# Side-chain swaps in a nanobody modelled against a Nonomuraea anti-sigma factor antagonist

The nanobody covered a largely hydrophobic helical surface and the adjoining loops of an anti-sigma factor antagonist from Nonomuraea. All structures and binding effects described here, however plausible, were computed rather than measured.

Target sequence: MAMLETVPAGRAGPSAPTIVHLSGEIDILTSKALRIQLLDALRSCTNTLIIDLSQVSFCDASGLTILIGIQNRARAMGIVLALTEPRPYMSRLLHITGLNRSFAMAT

Starting nanobody: QVQLVESGGGLVQPGGSLRLSCAASRSLSGVIVAGWYRQAPGKERESVASHYGNGFTRYADSVKGRFTISRDNAKNTVYLQMNSLKPEDTAVYYCTTLYSGDSGLSWGQGTQVTVSS

In silico complex, binder last:
Amino acid sequence: MAMLETVPAGRAGPSAPTIVHLSGEIDILTSKALRIQLLDALRSCTNTLIIDLSQVSFCDASGLTILIGIQNRARAMGIVLALTEPRPYMSRLLHITGLNRSFAMAT
Amino acid sequence: QVQLVESGGGLVQPGGSLRLSCAASRSLSGVIVAGWYRQAPGKERESVASHYGNGFTRYADSVKGRFTISRDNAKNTVYLQMNSLKPEDTAVYYCTTLYSGDSGLSWGQGTQVTVSS
Repeated sequence: MAMLETVPAGRAGPSAPTIVHLSGEIDILTSKALRIQLLDALRSCTNTLIIDLSQVSFCDASGLTILIGIQNRARAMGIVLALTEPRPYMSRLLHITGLNRSFAMAT
Repeated sequence: QVQLVESGGGLVQPGGSLRLSCAASRSLSGVIVAGWYRQAPGKERESVASHYGNGFTRYADSVKGRFTISRDNAKNTVYLQMNSLKPEDTAVYYCTTLYSGDSGLSWGQGTQVTVSS
């Protein structure tokens, strides 16, 4: 099951990003629950949502739809969505799908 | 909106082969991923094979070495060649696609594969 942990927006600044940490496998079994959790994170976000992928071990096609859907929702809300720390597997997946050009990357 | 029509399912003995086809109503040359899921009775749907836009493929561990996904862009068709079939491969097989701009997977109606002696 994919797990999401949110980090409070920065120490006092309203411009500090909201950071969420994903872990585990993002697949058809976990994607509905994960989508709900990410939408909740967007609702508490002011400017920027950063999704930390460092603990994500697997992502299938249904998982890609979650990332795409959250980006579409963030764009509609005027929130910048960025990804950070993809493992080599996720980095390659984003590259071969062309989605590395569709998402902002936080370095 | 893309429409996906699967064909090629049927009844086969263990050890046999089947080739599934999925005709897409939209060009596959722009697809992010085209793939196959399956759902056995009483179980959740699971990913079987995926074919990404640049030719990279991915398979569930349970089918590696036995199944091969491919596509023919000229015919807008995705294939699943299934060899060395086992009773546990019995399921409804669904074709899926994801294009840029989609909010979720598109699904076919499914084709039944039954592996029984």

Numbering is sequential along each chain and follows no antibody scheme. At the start, the binder's framework met target I28, L29, D60 and S62, while CDR2 covered target F58, Y89, R92, L93, I96 and T97. CDR1 reached target A61 and T97, and CDR3 lay over A61, S62 and T65. Each mutant was made from, and compared with, the best design so far, termed the parent.

## CDR2 and its neighbours over the target helices

Mutant G55D showed enhanced predicted binding. Neither glycine nor aspartate at this CDR2 position contacted the target consistently. Elsewhere, binder I32, V33 and S47 gained packing against target L99, L64 and D60, respectively, while binder Y52 lost it against I96. Replacing a flexible glycine may have reseated the loop. G55D was carried forward.

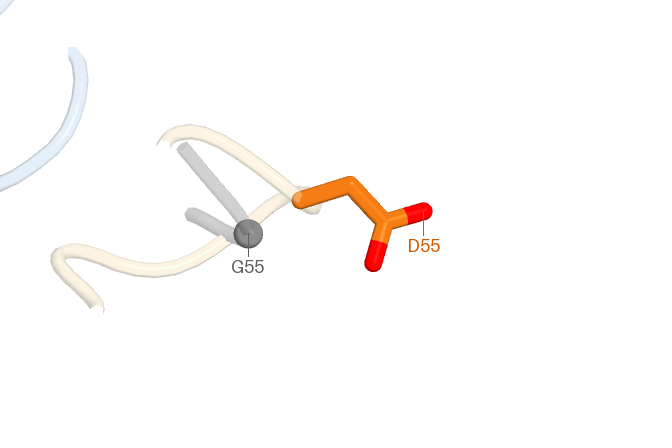
G55D, with the old binder laid onto the new pose, the old side chain gray and the new orange; target residues, blue in other close-ups, were too distant to draw. Only one of the repeated predictions is pictured each time, with dashes for its possible hydrogen bonds; the text counts only contacts that most of the models share.

Once S29R+Y52F+S103L was introduced, the binder was predicted to grip more loosely than the parent. Removing the hydroxyl of Y52 cost a hydrogen bond to the target C59 backbone, although F52 kept target L64, L93 and T97 and added D60. Neither R29 in CDR1 nor L103 in CDR3 made a lasting contact. No single swap could be blamed, and the parent was retained.

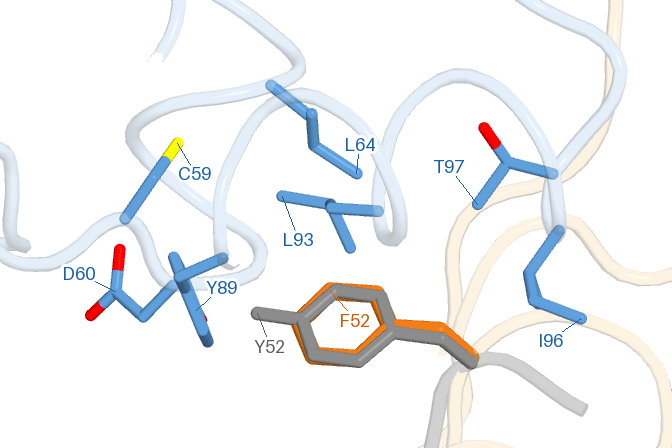
Y52F among target C59, D60, L64, L93 and T97.

For I32M+Y52F, binding was expected to be stronger than the parent's. In CDR1, M32 kept target L99 and also reached T97, as might suit a longer, flexible hydrophobic side chain. F52 again traded the C59 hydrogen bond for packing against target D60, and binder V33 lost target L64. Neither swap was isolated, and both entered the parent.

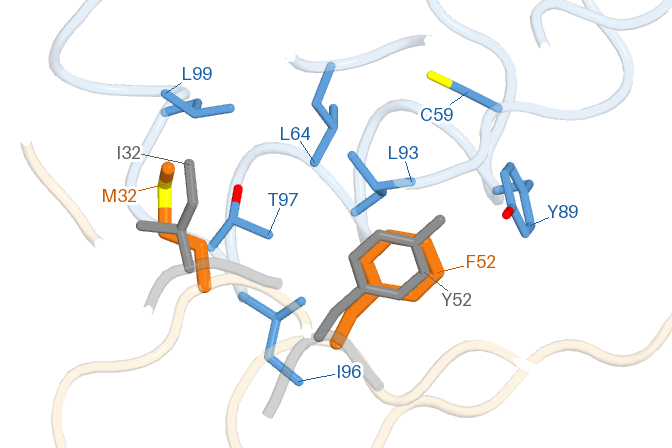
I32M+Y52F with target C59, L64, L93, T97 and L99.

Under F52V+D55Y+F56Y, the modelled interface became much weaker. In the parent, F52 and F56 together covered a patch including target L64, Y89, L93 and I96, while D55 only grazed R92 and I96. The mutant could not be placed reliably, so lost aromatic packing remained only a possible explanation. The swaps were discarded.

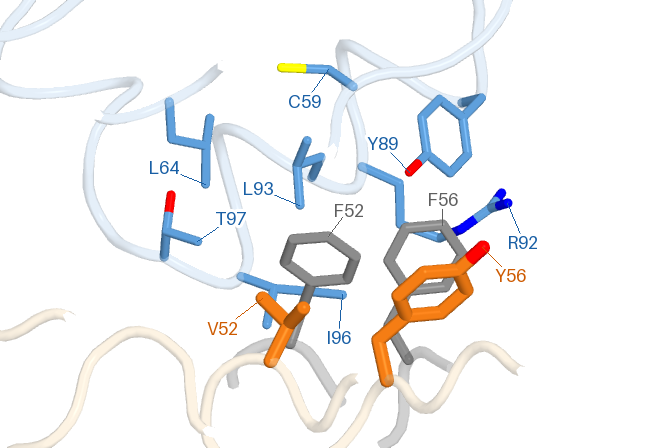
F52V+F56Y with target L64, Y89, R92, L93 and I96.

F56S, in short, was predicted to bind less well. The phenylalanine had rested against target Y89, R92, L93 and I96, whereas serine only brushed I96. Binder F52 shifted from target D60 and L64 to I96, binder N54 also met I96, and binder R58 hydrogen-bonded to target Y89. These gains apparently could not replace the ring, and F56 was kept.

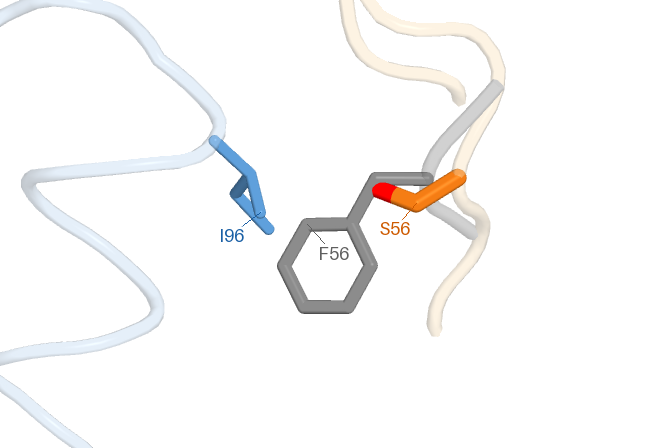
F56S near target I96, with the old binder laid onto the new pose.

Mutant N54S preserved predicted binding at about the parent's level. Both small polar side chains made only glancing contact with target I96, suggesting that little was at stake in this CDR2 exchange. The parent stood.

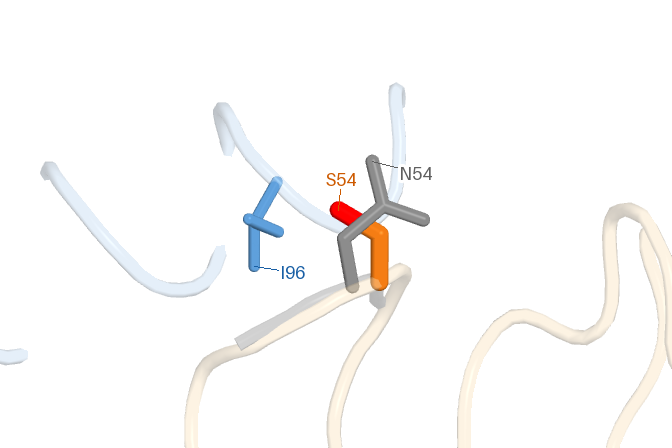
N54S beside target I96.

## The flanks of CDR2 and the target's F58–A61 segment

With R58Y+S103F in place, the binder was predicted to hold the target far more loosely. Binder R58 had lain against both target F58 and Y89, but tyrosine retained only F58. F103, like the serine before it, merely skimmed target T65 and N72. The lost Y89 contact may have mattered, though the swaps were not separated. Neither was kept.

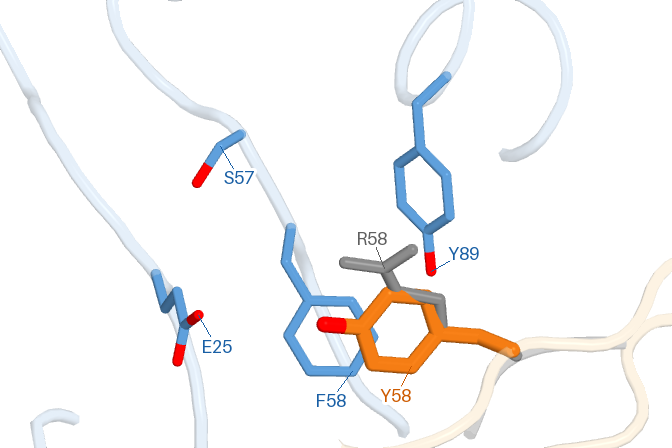
Binder R58Y with target E25, S57, F58 and Y89.

For S50N, the expected binding was stronger than the parent's. Serine at this CDR2 position had scarcely reached target D60. Asparagine packed against it and hydrogen-bonded to the target A61 backbone, although binder S47 lost its D60 contact. The amide appeared to have the reach and polarity for this site, and S50N joined the parent.

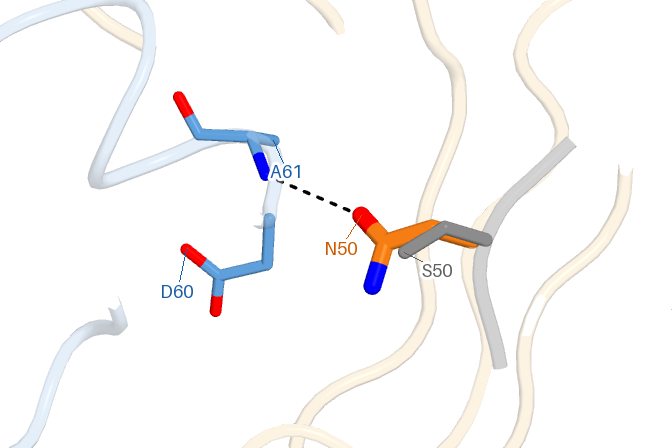
S50N beside target D60 and A61.

Under N50W, the computed interface weakened. Tryptophan packed against target D60 and A61 but lacked the backbone hydrogen bond. Neither its bulk nor an added hydrogen bond from binder Y37 to target S62 seemed to compensate, and N50 remained.

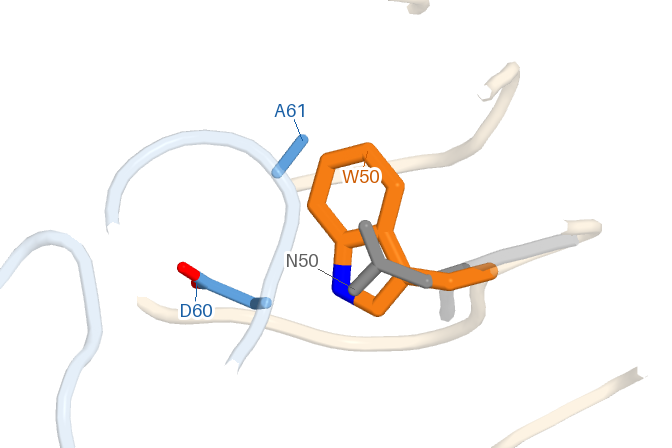
N50W beside target D60 and A61.

In brief, V33P+F52Y+G53T was expected to bind far worse. P33 in CDR1 added target L64 to its A61 contact, but Y52 lost D60 and L64, and T53, like glycine, hardly met I96. Binder M32 also lost target L99, and N50 lost both its D60 packing and its A61 hydrogen bond. The combination appeared to unsettle several neighbouring contacts and was dropped.

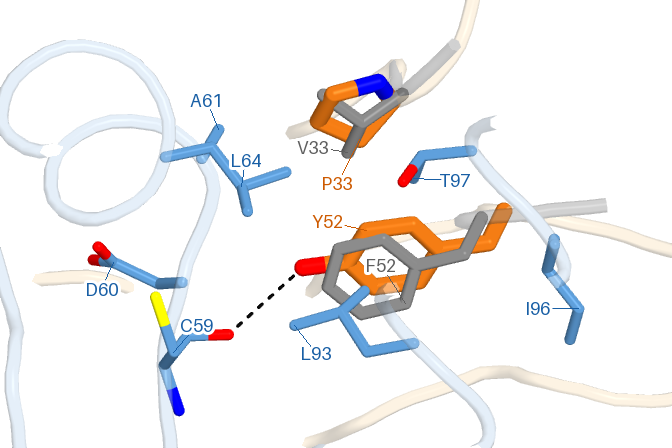
V33P+F52Y with target D60, A61, L64, L93 and T97.

Mutant R58V+S103A showed greatly diminished predicted binding. Valine still contacted target F58 and Y89, and alanine gave up only marginal contacts with T65, I68 and N72. These changes did not explain so large a loss, although arginine's length or charge may have counted. The parent was unchanged.

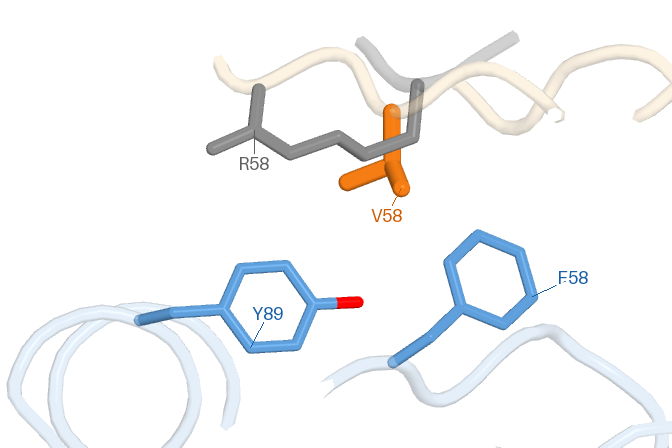
Binder R58V with target F58 and Y89.

## The hydrophobic patch around target L93

Once F52T was made, the modelled grip was looser than the parent's. Phenylalanine had packed against target D60, L64, L93 and T97, whereas threonine only grazed L93, I96 and T97. The hydrogen bond from binder N50 to target A61 also disappeared. Threonine was probably too small to fill the site and was not adopted.

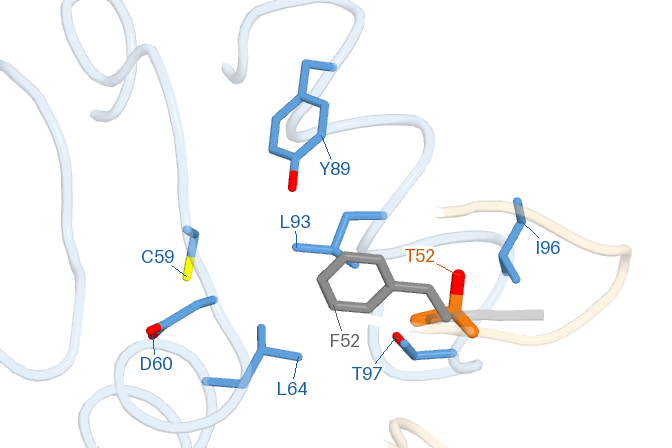
F52T among target D60, L64, L93, I96 and T97.

For F52R, binding was expected to be far weaker than the parent's. No dependable binding geometry emerged, so new contacts could not be assigned. A charged side chain was presumably ill suited to the space that the ring had occupied against target L64 and L93. F52 stayed.

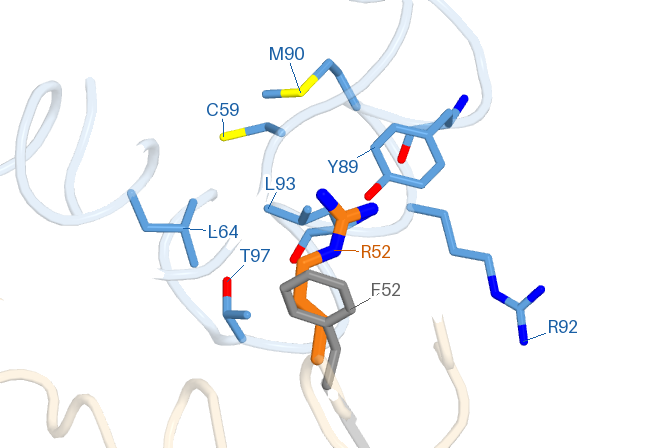
F52R laid onto the parent's pose, with target L64, Y89, R92, L93 and T97.

Under F56W, the predicted interface became weaker. Tryptophan met the same target residues as phenylalanine, namely Y89, R92, L93 and I96, but binder F52 lost target L64. The larger ring may have displaced its neighbour. Together with F56S, this suggested a site sized for phenylalanine, which was retained.

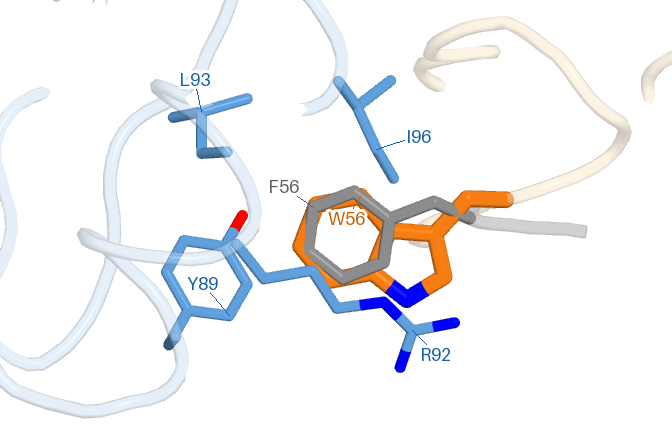
F56W against target Y89, R92, L93 and I96.

## The CDR loops around target T65 and T97

Put briefly, N54D+S103A+G104D was predicted to bind better than the parent. D54 came into slight contact with target I96, where asparagine had made no steady contact. In CDR3, A103 still only skimmed target T65, I68 and N72, and D104 only T65. Such light contacts did not explain the gain, which might have reflected charge or loop shape. All three swaps were carried forward. The presence of S103A here made R58V the likelier cause of the earlier loss.

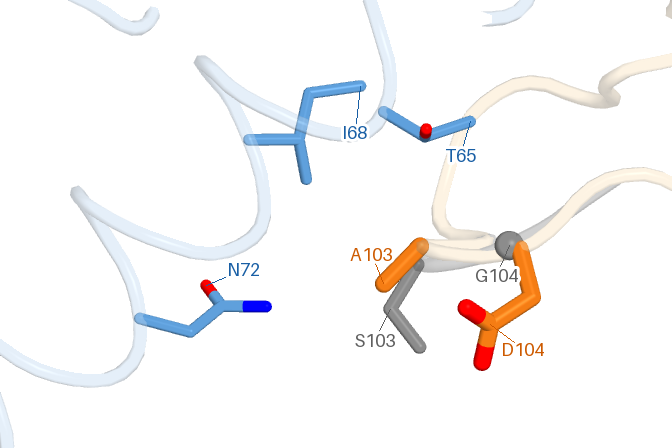
S103A+G104D near target T65, I68 and N72.

Mutant L105V had sharply diminished predicted binding. This CDR3 leucine had spanned target A61, S62 and T65, but valine reached only A61, and binder F52 lost target L64. Both side chains are hydrophobic, so leucine's extra reach was probably what mattered. L105 was kept.

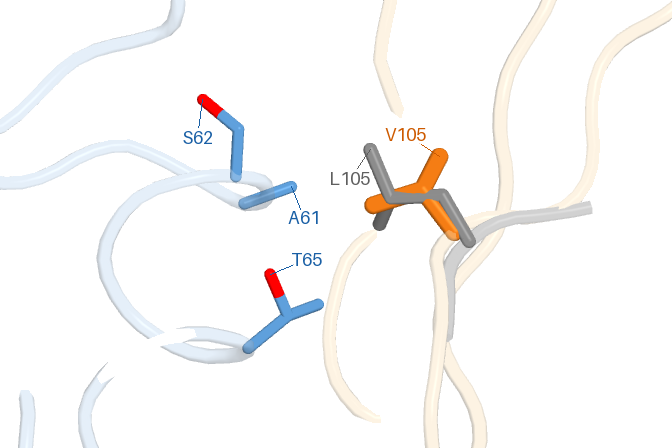
L105V with target A61, S62 and T65.

After M32Y, the binder was predicted to grip less tightly than the parent. Tyrosine kept methionine's contacts with target T97 and L99 and added I68, while binder V33 and L98 both gained target L64. The added packing did not account for the decline, though a rigid, polar-tipped ring may have fitted less comfortably. M32 remained.

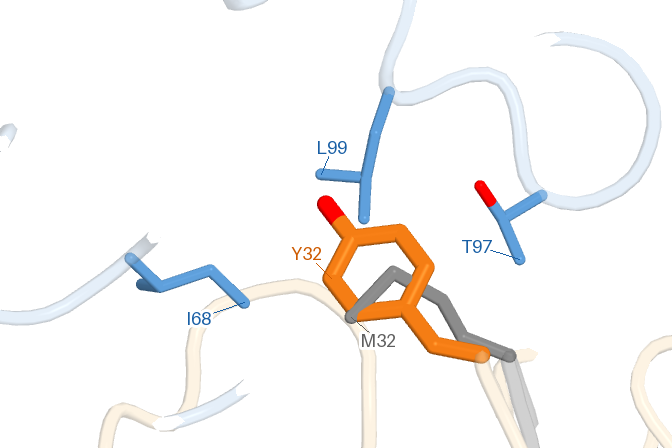
M32Y with target I68, T97 and L99.

Under N50R+G53Q+F56Y, the computed interface became far weaker. The binder adopted a different pose: R50 left target D60 and A61 for T97 and G98, hydrogen-bonding to the T97 backbone. Q53 met target A61, where glycine had grazed I96, and Y56 exchanged the patch around target L93 for I68. The larger side chains may not have fitted the original arrangement, and the parent was retained.

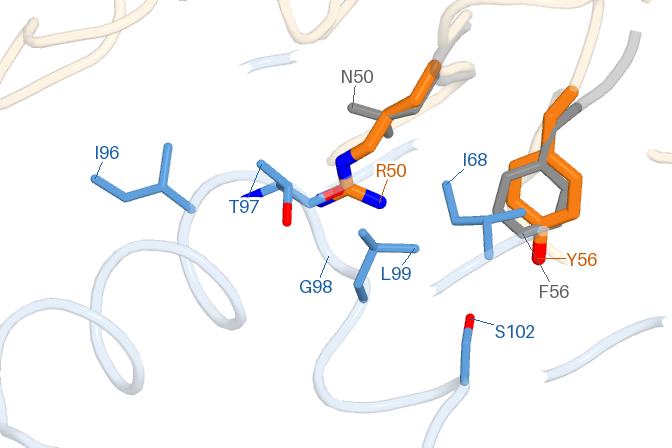
N50R+F56Y with target I68, T97 and G98, the old binder laid onto the new pose.

## The whole interface

The best design carried I32M+S50N+Y52F+N54D+G55D+S103A+G104D. It was predicted to bind far better than the starting nanobody, and its interface was modelled with confidence.

Final nanobody: QVQLVESGGGLVQPGGSLRLSCAASRSLSGVMVAGWYRQAPGKERESVANHFGDDFTRYADSVKGRFTISRDNAKNTVYLQMNSLKPEDTAVYYCTTLYSGDADLSWGQGTQVTVSS

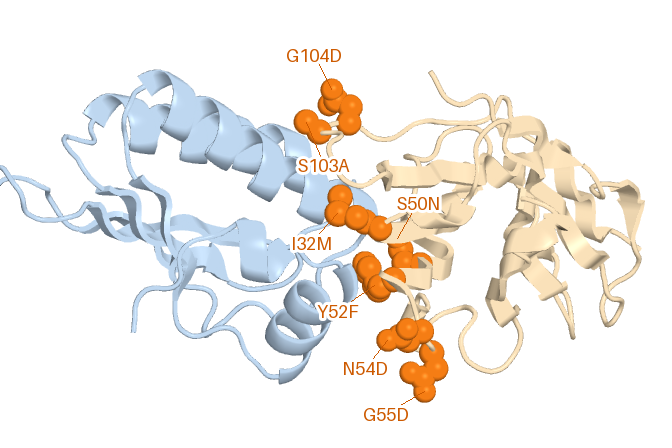
The final complex, with the target pale blue, the binder pale orange and side chains that differ from the start as orange spheres.

The predictions favored phenylalanines at binder positions 52 and 56 over the hydrophobic patch around target L93, an asparagine at 50 bonded to the target A61 backbone, and a leucine at 105 long enough to reach target T65. With less direct support, they favored methionine at 32 against target T97 and L99, and arginine at 58 across target F58 and Y89. Aspartates suited the binder's periphery, where D55 formed a salt bridge with target R92 in the final model. Framework Y37, E44, R45 and W107 covered target I28 and L29 but were never varied.

The predictions disfavored shrinking binder positions 52, 56 or 105, placing arginine at 52, and introducing bulkier rings at 32, 50 or 56. Matching each site's size and polarity appeared to count for more than adding contacts.